Client: My target is UPF0250 protein HD_2015, from Gammaproteobacteria: MPQAINLKDLPQAKLKDLLEFPCAFTFKVVGIHREDLVEDVVAITQVHAKGDCNPRQQRSSKGTYNSVSIDIIAEHIDQIETLYLELAKITGVRMVL

The starting binder is this nanobody: EVQLVESGGGVVQPGGSLRLSCAASGFTVSINPMYWYRQAAGIERELIASIAYLGLTFYVDSVKGRFTISRDNSENTMYLQMNSLRAEDTGLYYCAASHFLSNGPGDDGPKYWGQGTLVTVSS

The predicted pose of the binder on its target:
């Protein structure tokens, strides 16, 4: 389960200090619309995290972008950071949140 | 309470530069995704730049190479350096943010917004 975090306590915190592992973690990947974006996101996610990632996608109101959300159970901060970097490398990806 | 306060807007000639600031309180800029949006008259707000965890950045094509998003973690502030400004850059510029560990921006965009700072590019 993600933990509730008091934002007033965050200015000096590192992400690893805010999480207790294992924890549920959700990535949101925003990219240029293409049919196989979800497949690419899932494939990268499954290299770095086990289990069903429950992919969900939504097209932007103008259709230019897709948002793909995926879930993991994160075991260590390195896993989260690796996924940020690897998901950002997928062709057409503009943001990883 | 999360507050985002933009500053640095003003009137500038074409080709000029401005640096916008977004000071955050109740919110850590170092880990949470942050965004710049702009709104010209009669047009919907548009995302123009973002910065996420690990410093990953995004720019729309119309500003790429001219605008630079950055943040200063010690000041808890995000910046937008705008160079080579054009008349079409005129508009109200908004700082926006999502909480990294919650739902992030919903389907309709970021959860937190500033009030905007006006940029006018005219001779």
């Amino acid at each position: 389960m993600p933990q509730a975090i008091n934002l007033k306590d965050l200015p000096q915190a590192k992400l690893k200090d805010l999480l207790e592992f294992p924890c549920a973690f959700t990535f949101k990947v925003v990219g240029i619309h293409r049919e196989d974006l979800v497949e690419d996101v899932v494939a990268i996610t499954q290299v770095h995290a086990k289990g069903d990632c429950n992919p969900r996608q939504q097209r932007s109101s103008k259709g230019t972008y897709n948002s793909v959300s995926i879930d993991i159970i994160a075991e260590h901060i390195d896993q989260i950071e690796t996924l940020y970097l690897e998901l950002a490398k997928i062709t057409g990806v503009r943001m990883v949140l | 309470e999360v507050q985002l306060v933009e500053s640095g807007g003003g009137v500038v000639q074409p080709g000029g530069s401005l640096r916008l600031s977004c000071a955050a309180s109740g919110f850590t800029v170092s880990i949470n995704p942050m965004y710049w949006y702009r709104q010209a008259a009669g047009i919907e707000r548009e995302l123009i730049a973002s910065i996420a965890y690990l410093g990953l950045t995004f720019y729309v094509d119309s500003v790429k190479g001219r605008f630079t998003i950055s943040r200063d973690n010690s000041e808890n502030t995000m910046y937008l350096q705008m160079n080579s400004l054009r008349a079409e850059d005129t508009g109200l510029y908004y700082c926006a943010a999502s909480h990294f560990l919650s739902n992030g921006p919903g389907d309709d965009g970021p959860k937190y917004w500033g009030q905007g700072t006006l940029v006018t590019v005219s001779s």

What does the site look like?

Consultant: It combines target helix residues such as L15, L18, E81, Y84, L85 and A88 with strand residues including A24 to T26, K28 and R94 to L97. Much of it is hydrophobic, with some charges mixed in. The structures and the effect of each mutation are computed, not measured.

Numbering runs sequentially along each chain, without an antibody scheme. Every mutation is in the binder, and each design is built on the best so far, the reference. That begins as the starting nanobody, which has no reliable pose on the target.

Client: What does F58→A + L101→V do?

Consultant: The prediction is about level with the start. A58 in CDR2 rests against target M95, and V101 in CDR3 against target L18. These are reasonable nonpolar pairings, but they bring no advantage, and neither mutation is kept.

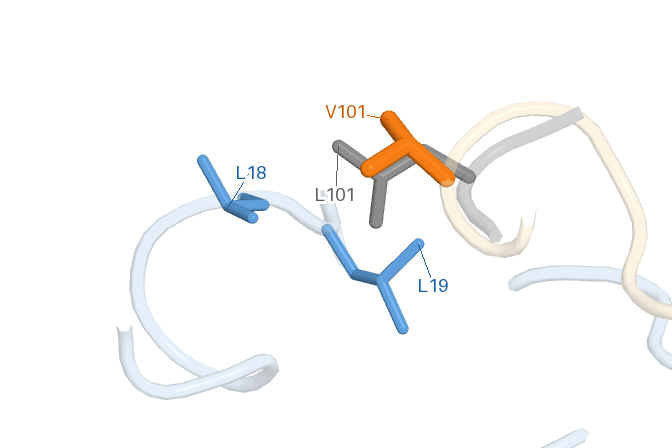
L101→V near target L18 and L19, with the old binder laid onto the new pose; the old side chain is gray, the new one orange and target residues blue. Here and below, any dashes link polar atoms that lie close in one sampled model; only those that persist from model to model count as bonds in the text.

Client: And T28→F + F58→Q?

Consultant: Again, essentially no predicted change. CDR1 gains an aromatic ring and CDR2 trades one for a polar amide, yet the binder's placement stays uncertain. The start remains the reference.

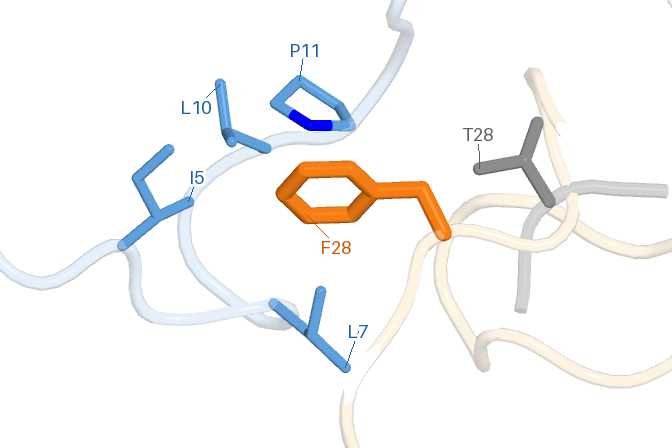
T28→F with target I5, L7, L10 and P11.

Client: How about N103→R + P105→L in CDR3?

Consultant: That is a predicted gain, and it becomes the reference. The binder now has a defined pose, with R103 lying against target L97 and hydrogen-bonding to its backbone. Arginine's long stem and donor-rich tip suit both jobs. L105 has no consistent partner, though removing proline may free the loop to rearrange. The two arrive together, so neither gets sole credit.

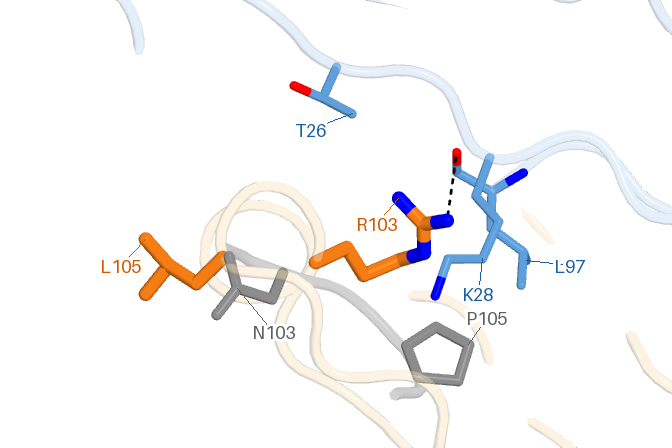
N103→R + P105→L with target T26, K28 and L97.

Client: What happens with F58→R + R103→T?

Consultant: A large predicted loss. In the reference, F58 sits against target Y65, R94 and M95 while R103 holds target L97; this design cannot be placed reliably. Arginine at 58 might repel target R94, and threonine may be too short to reach the backbone, but their effects cannot be separated.

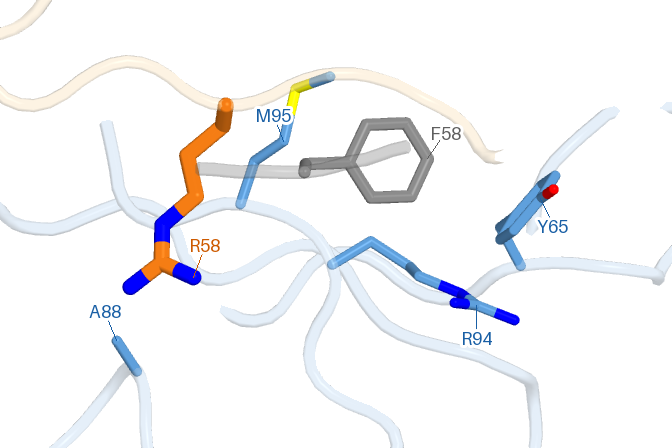
F58→R with target Y65, A88, R94 and M95.

Client: What about F27→I + D108→K?

Consultant: It comes out about even, so the reference stands. Position 27 in CDR1 has no lasting contact either way. D108 in CDR3 only grazes target K28 and Q58, and lysine gives that up, while binder I31 picks up target A13. Tolerance of a charge reversal suggests that D108 contributes little.

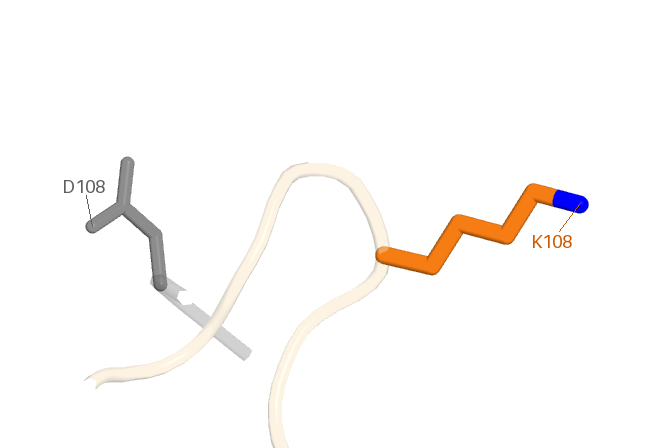
D108→K, with the old binder laid onto the new pose and no target residue close enough to draw.

Client: How does G26→Y + A52→Y + L54→Y fare?

Consultant: It comes out behind in the prediction, with no dependable pose. Beforehand, G26 in CDR1 has no steady partner, while in CDR2 A52 skims target V96 and L97 and L54 leans on target E81 and L85. Tyrosines may be too bulky for that CDR2 surface, although any of the three could be responsible.

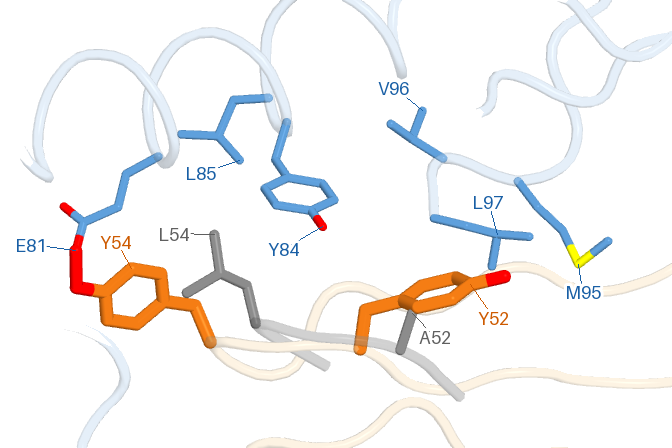
L54→Y + A52→Y with target E81, Y84, L85 and M95 to L97.

Client: And S98→T + S102→A + R103→N?

Consultant: The result is a predicted loss, and the pose becomes uncertain. Neither CDR3 serine consistently touches the target, whereas R103 bonds to the backbone of target L97. Returning to the shorter asparagine is the likeliest cause, though it is not isolated here.

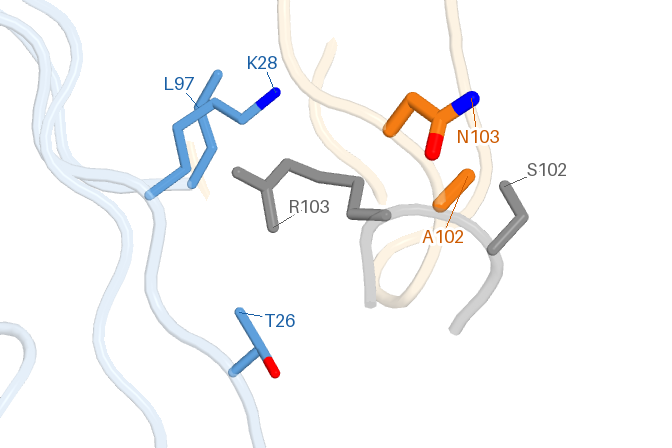
R103→N + S102→A laid onto the earlier design's pose, with target T26, K28 and L97.

Client: What does F100→Y + G104→Y + G106→E give?

Consultant: Roughly a tie, and nothing is carried forward. The pose shifts: F100 lies against target L15, F25 and Y84, whereas Y100 meets target L15, L18 and L19. Y104 loses glycine's faint touch on target T26, and E106, despite its complementary charge, still only brushes target K28. One hydrophobic patch seems to be traded for a comparable one.

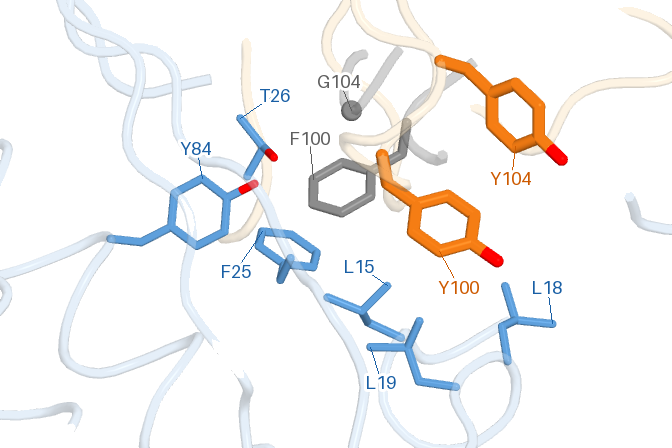
F100→Y + G104→Y with target L15, L18, L19, F25, T26 and Y84.

Client: How about T28→N + S50→T + L101→N?

Consultant: The prediction hardly moves, so the reference holds. In a shifted pose, N28 replaces glancing contacts with packing on target D9 and hydrogen bonds to the backbone of target L10 and A13. N101 leaves the fringe of target L18 and L19 to meet target F25 and bond to the backbone at A24 and T26. Position 50 stays on target M95. Meanwhile binder F100 loses target Y84, which, with the cost of stripping water from the amides, may cancel the new bonds.

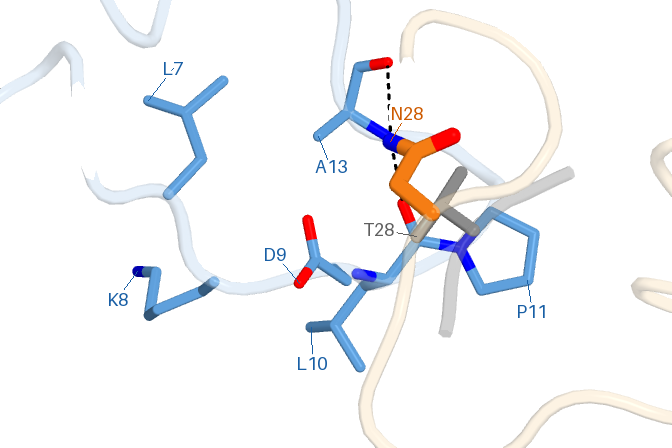
T28→N with target L7 to P11 and A13.

Client: What about R103→Y + D108→Q?

Consultant: This design falls behind in the prediction and lacks a settled pose. D108 has only marginal contact with target K28 and Q58 and tolerates lysine, so suspicion falls on position 103. A rigid tyrosine may not reproduce arginine's reach to the backbone of target L97.

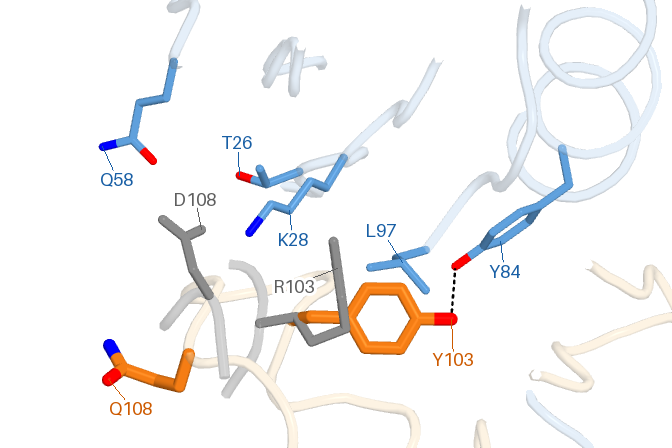
R103→Y + D108→Q with target T26, K28, Q58, Y84 and L97.

Client: And F58→V alone?

Consultant: That brings a large predicted loss. With the ring gone from target Y65, R94 and M95, the binder no longer settles into a clear position. Valine is hydrophobic too, so this pose apparently needs phenylalanine's reach or flat face.

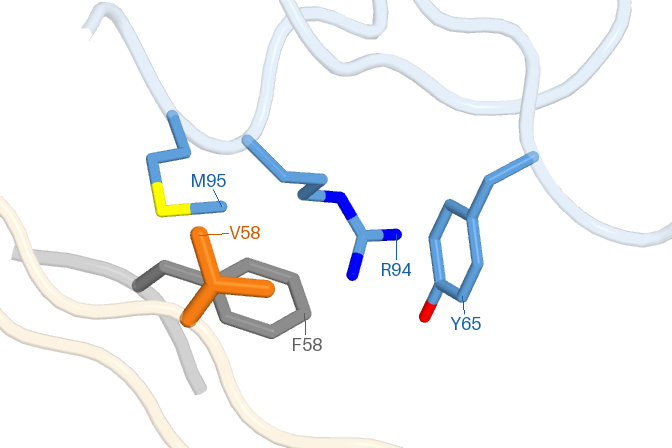
F58→V with target Y65, R94 and M95.

Client: And F100→T alone?

Consultant: That brings a large predicted gain, making it the new reference. T100 keeps target F25 but gives up the ring's contacts with target L15 and Y84. Binder L101 now settles onto target L15 and F25, and binder L105 reaches target R56. The smaller residue probably lets the rest of CDR3 fit better, so a position's own contacts can be a poor guide to its value.

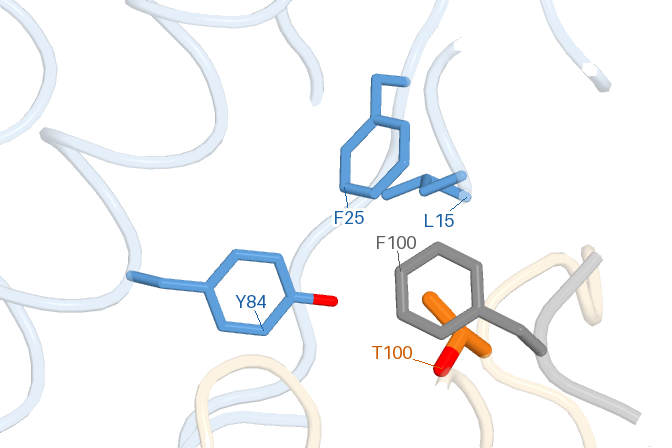
F100→T with target L15, F25 and Y84.

Client: What does H99→D do?

Consultant: It comes out far behind in the prediction. Neither side chain at this CDR3 position has a steady target contact, so direct contacts do not explain it. Elsewhere, binder I31 loses target K14, binder L105 loses target R56, and binder T28 gains target L10. Binder K64 also comes near the similarly charged target R94. An indirect effect through loop shape is plausible.

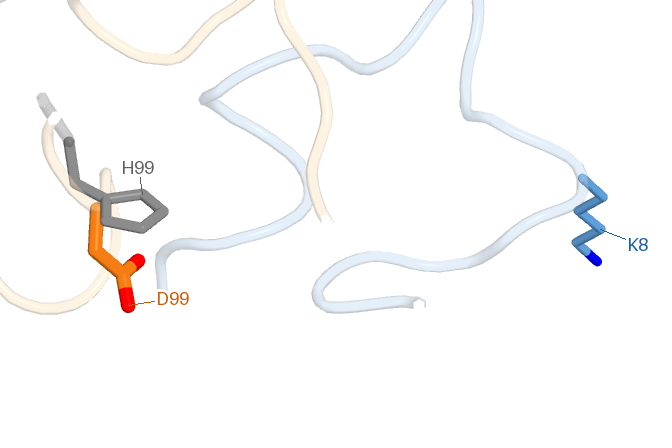
H99→D with target K8.

Client: How does P33→F + F58→W + H99→E turn out?

Consultant: As a heavy predicted loss, with no trustworthy pose. In the reference, P33 in CDR1 fits against target L97, and F58 against target R94 and M95. Larger rings may crowd that strand, and position 99 again carries an acid, so the blame cannot be assigned.

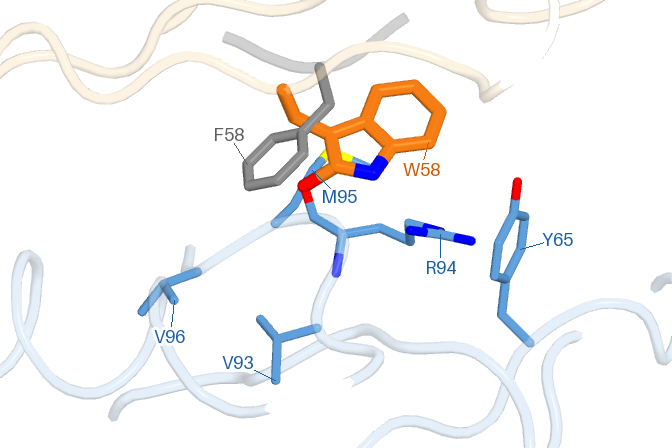
F58→W with target Y65 and V93 to V96.

Client: What about H99→D + T100→I + D107→G?

Consultant: It comes out ahead in the prediction, and all three mutations enter the reference. I100 spans target L15, F25 and Y84, where threonine meets only F25, while binder L101 lets go of target L15, L19 and F25. Isoleucine is branched like threonine but wholly nonpolar, which may suit this patch. D99 still has no steady partner, and G107 only grazes target K28, as aspartate does.

H99→D is strongly unfavorable alone, so either its companions outweigh it or they change its effect. This design cannot tell us which.

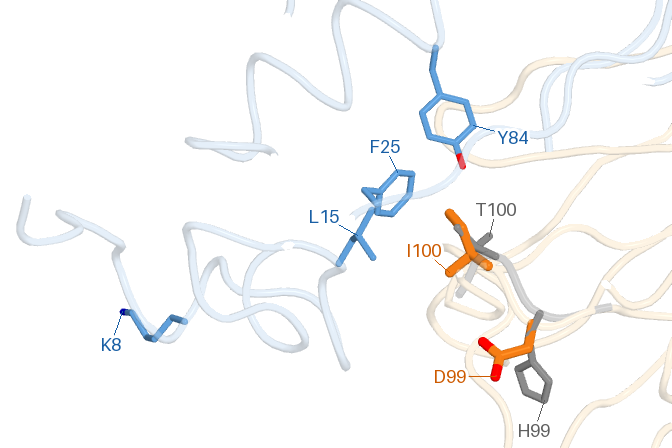
T100→I + H99→D with target K8, L15, F25 and Y84.

Client: What happens with L56→D?

Consultant: The predicted loss is large. L56 in CDR2 nestles against target Y84 and A88, whereas aspartate keeps only a faint touch on A88. A short, charged side chain probably both forfeits the packing and resists burial against this helix.

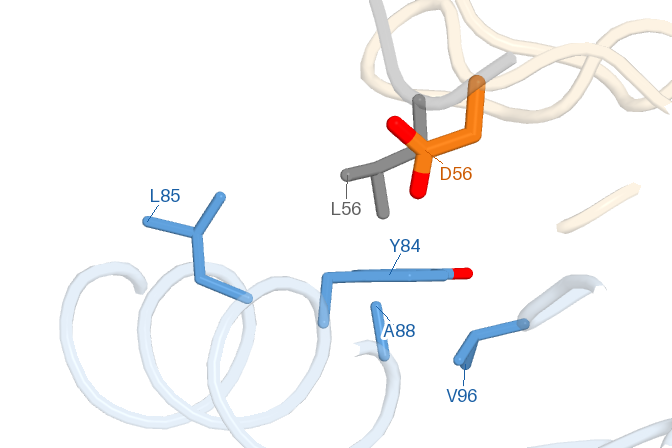
L56→D with target Y84, L85, A88 and V96.

Client: And L56→F + R103→G?

Consultant: That lands far behind in the prediction. F56 keeps target A88 but exchanges target Y84 for L85. R103, which in this reference only skirts target A24, F25 and T26, becomes a glycine that just brushes T26. A new backbone hydrogen bond between binder L105 and target K28 does not compensate. The ring may fit less well, or glycine may loosen CDR3.

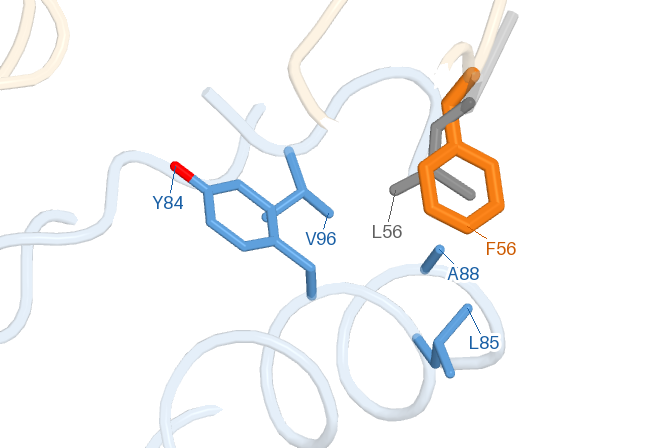
L56→F with target Y84, L85, A88 and V96.

Client: Which design is best overall?

Consultant: The one carrying H99→D + F100→I + N103→R + P105→L + D107→G relative to the start. It comes out far ahead of the start in the prediction, with moderate confidence in its modelled interface.

Its sequence is: EVQLVESGGGVVQPGGSLRLSCAASGFTVSINPMYWYRQAAGIERELIASIAYLGLTFYVDSVKGRFTISRDNSENTMYLQMNSLRAEDTGLYYCAASDILSRGLGGDGPKYWGQGTLVTVSS

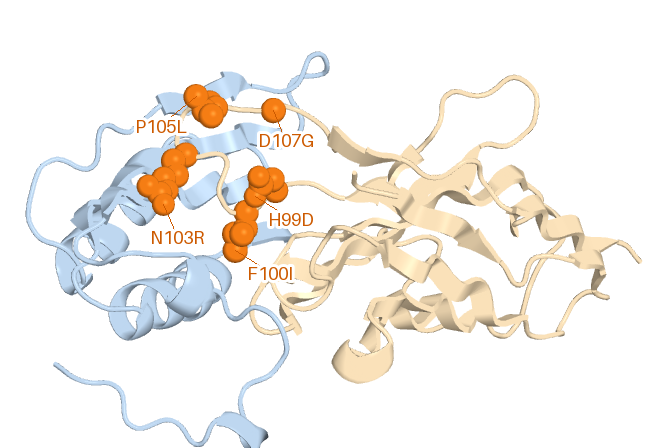
The whole final complex, with the target pale blue, the binder pale orange and side chains that differ from the start as orange spheres.

Client: So what does this target want from a binder?

Consultant: The predictions favor a mostly hydrophobic face with closely matched side-chain sizes. In CDR3, I100 covers target L15, F25 and Y84, and L101 meets target L18. In CDR2, Y53 lies against target L15, E81 and Y84 and hydrogen-bonds to E81, while L54 and L56 cover the target helix from E81 to A88. Binder F58, framework L47 and P33 line the target strand at R94, M95 and L97, and binder I31 adds contact with target L15.

They favor phenylalanine at binder position 58, leucine at 56, and a compact, branched residue over an aromatic one at 100. Arginine at 103 is worth keeping despite its light final contacts: every design that replaces it falls behind, though always alongside other mutations.

They argue against shrinking 58 to valine, putting aspartate at 56 or introducing it alone at 99, and, less certainly, against bigger rings at 33, 52, 54, 56 or 58. Extra hydrogen bonds are no guarantee of a predicted gain, especially where existing packing is disturbed.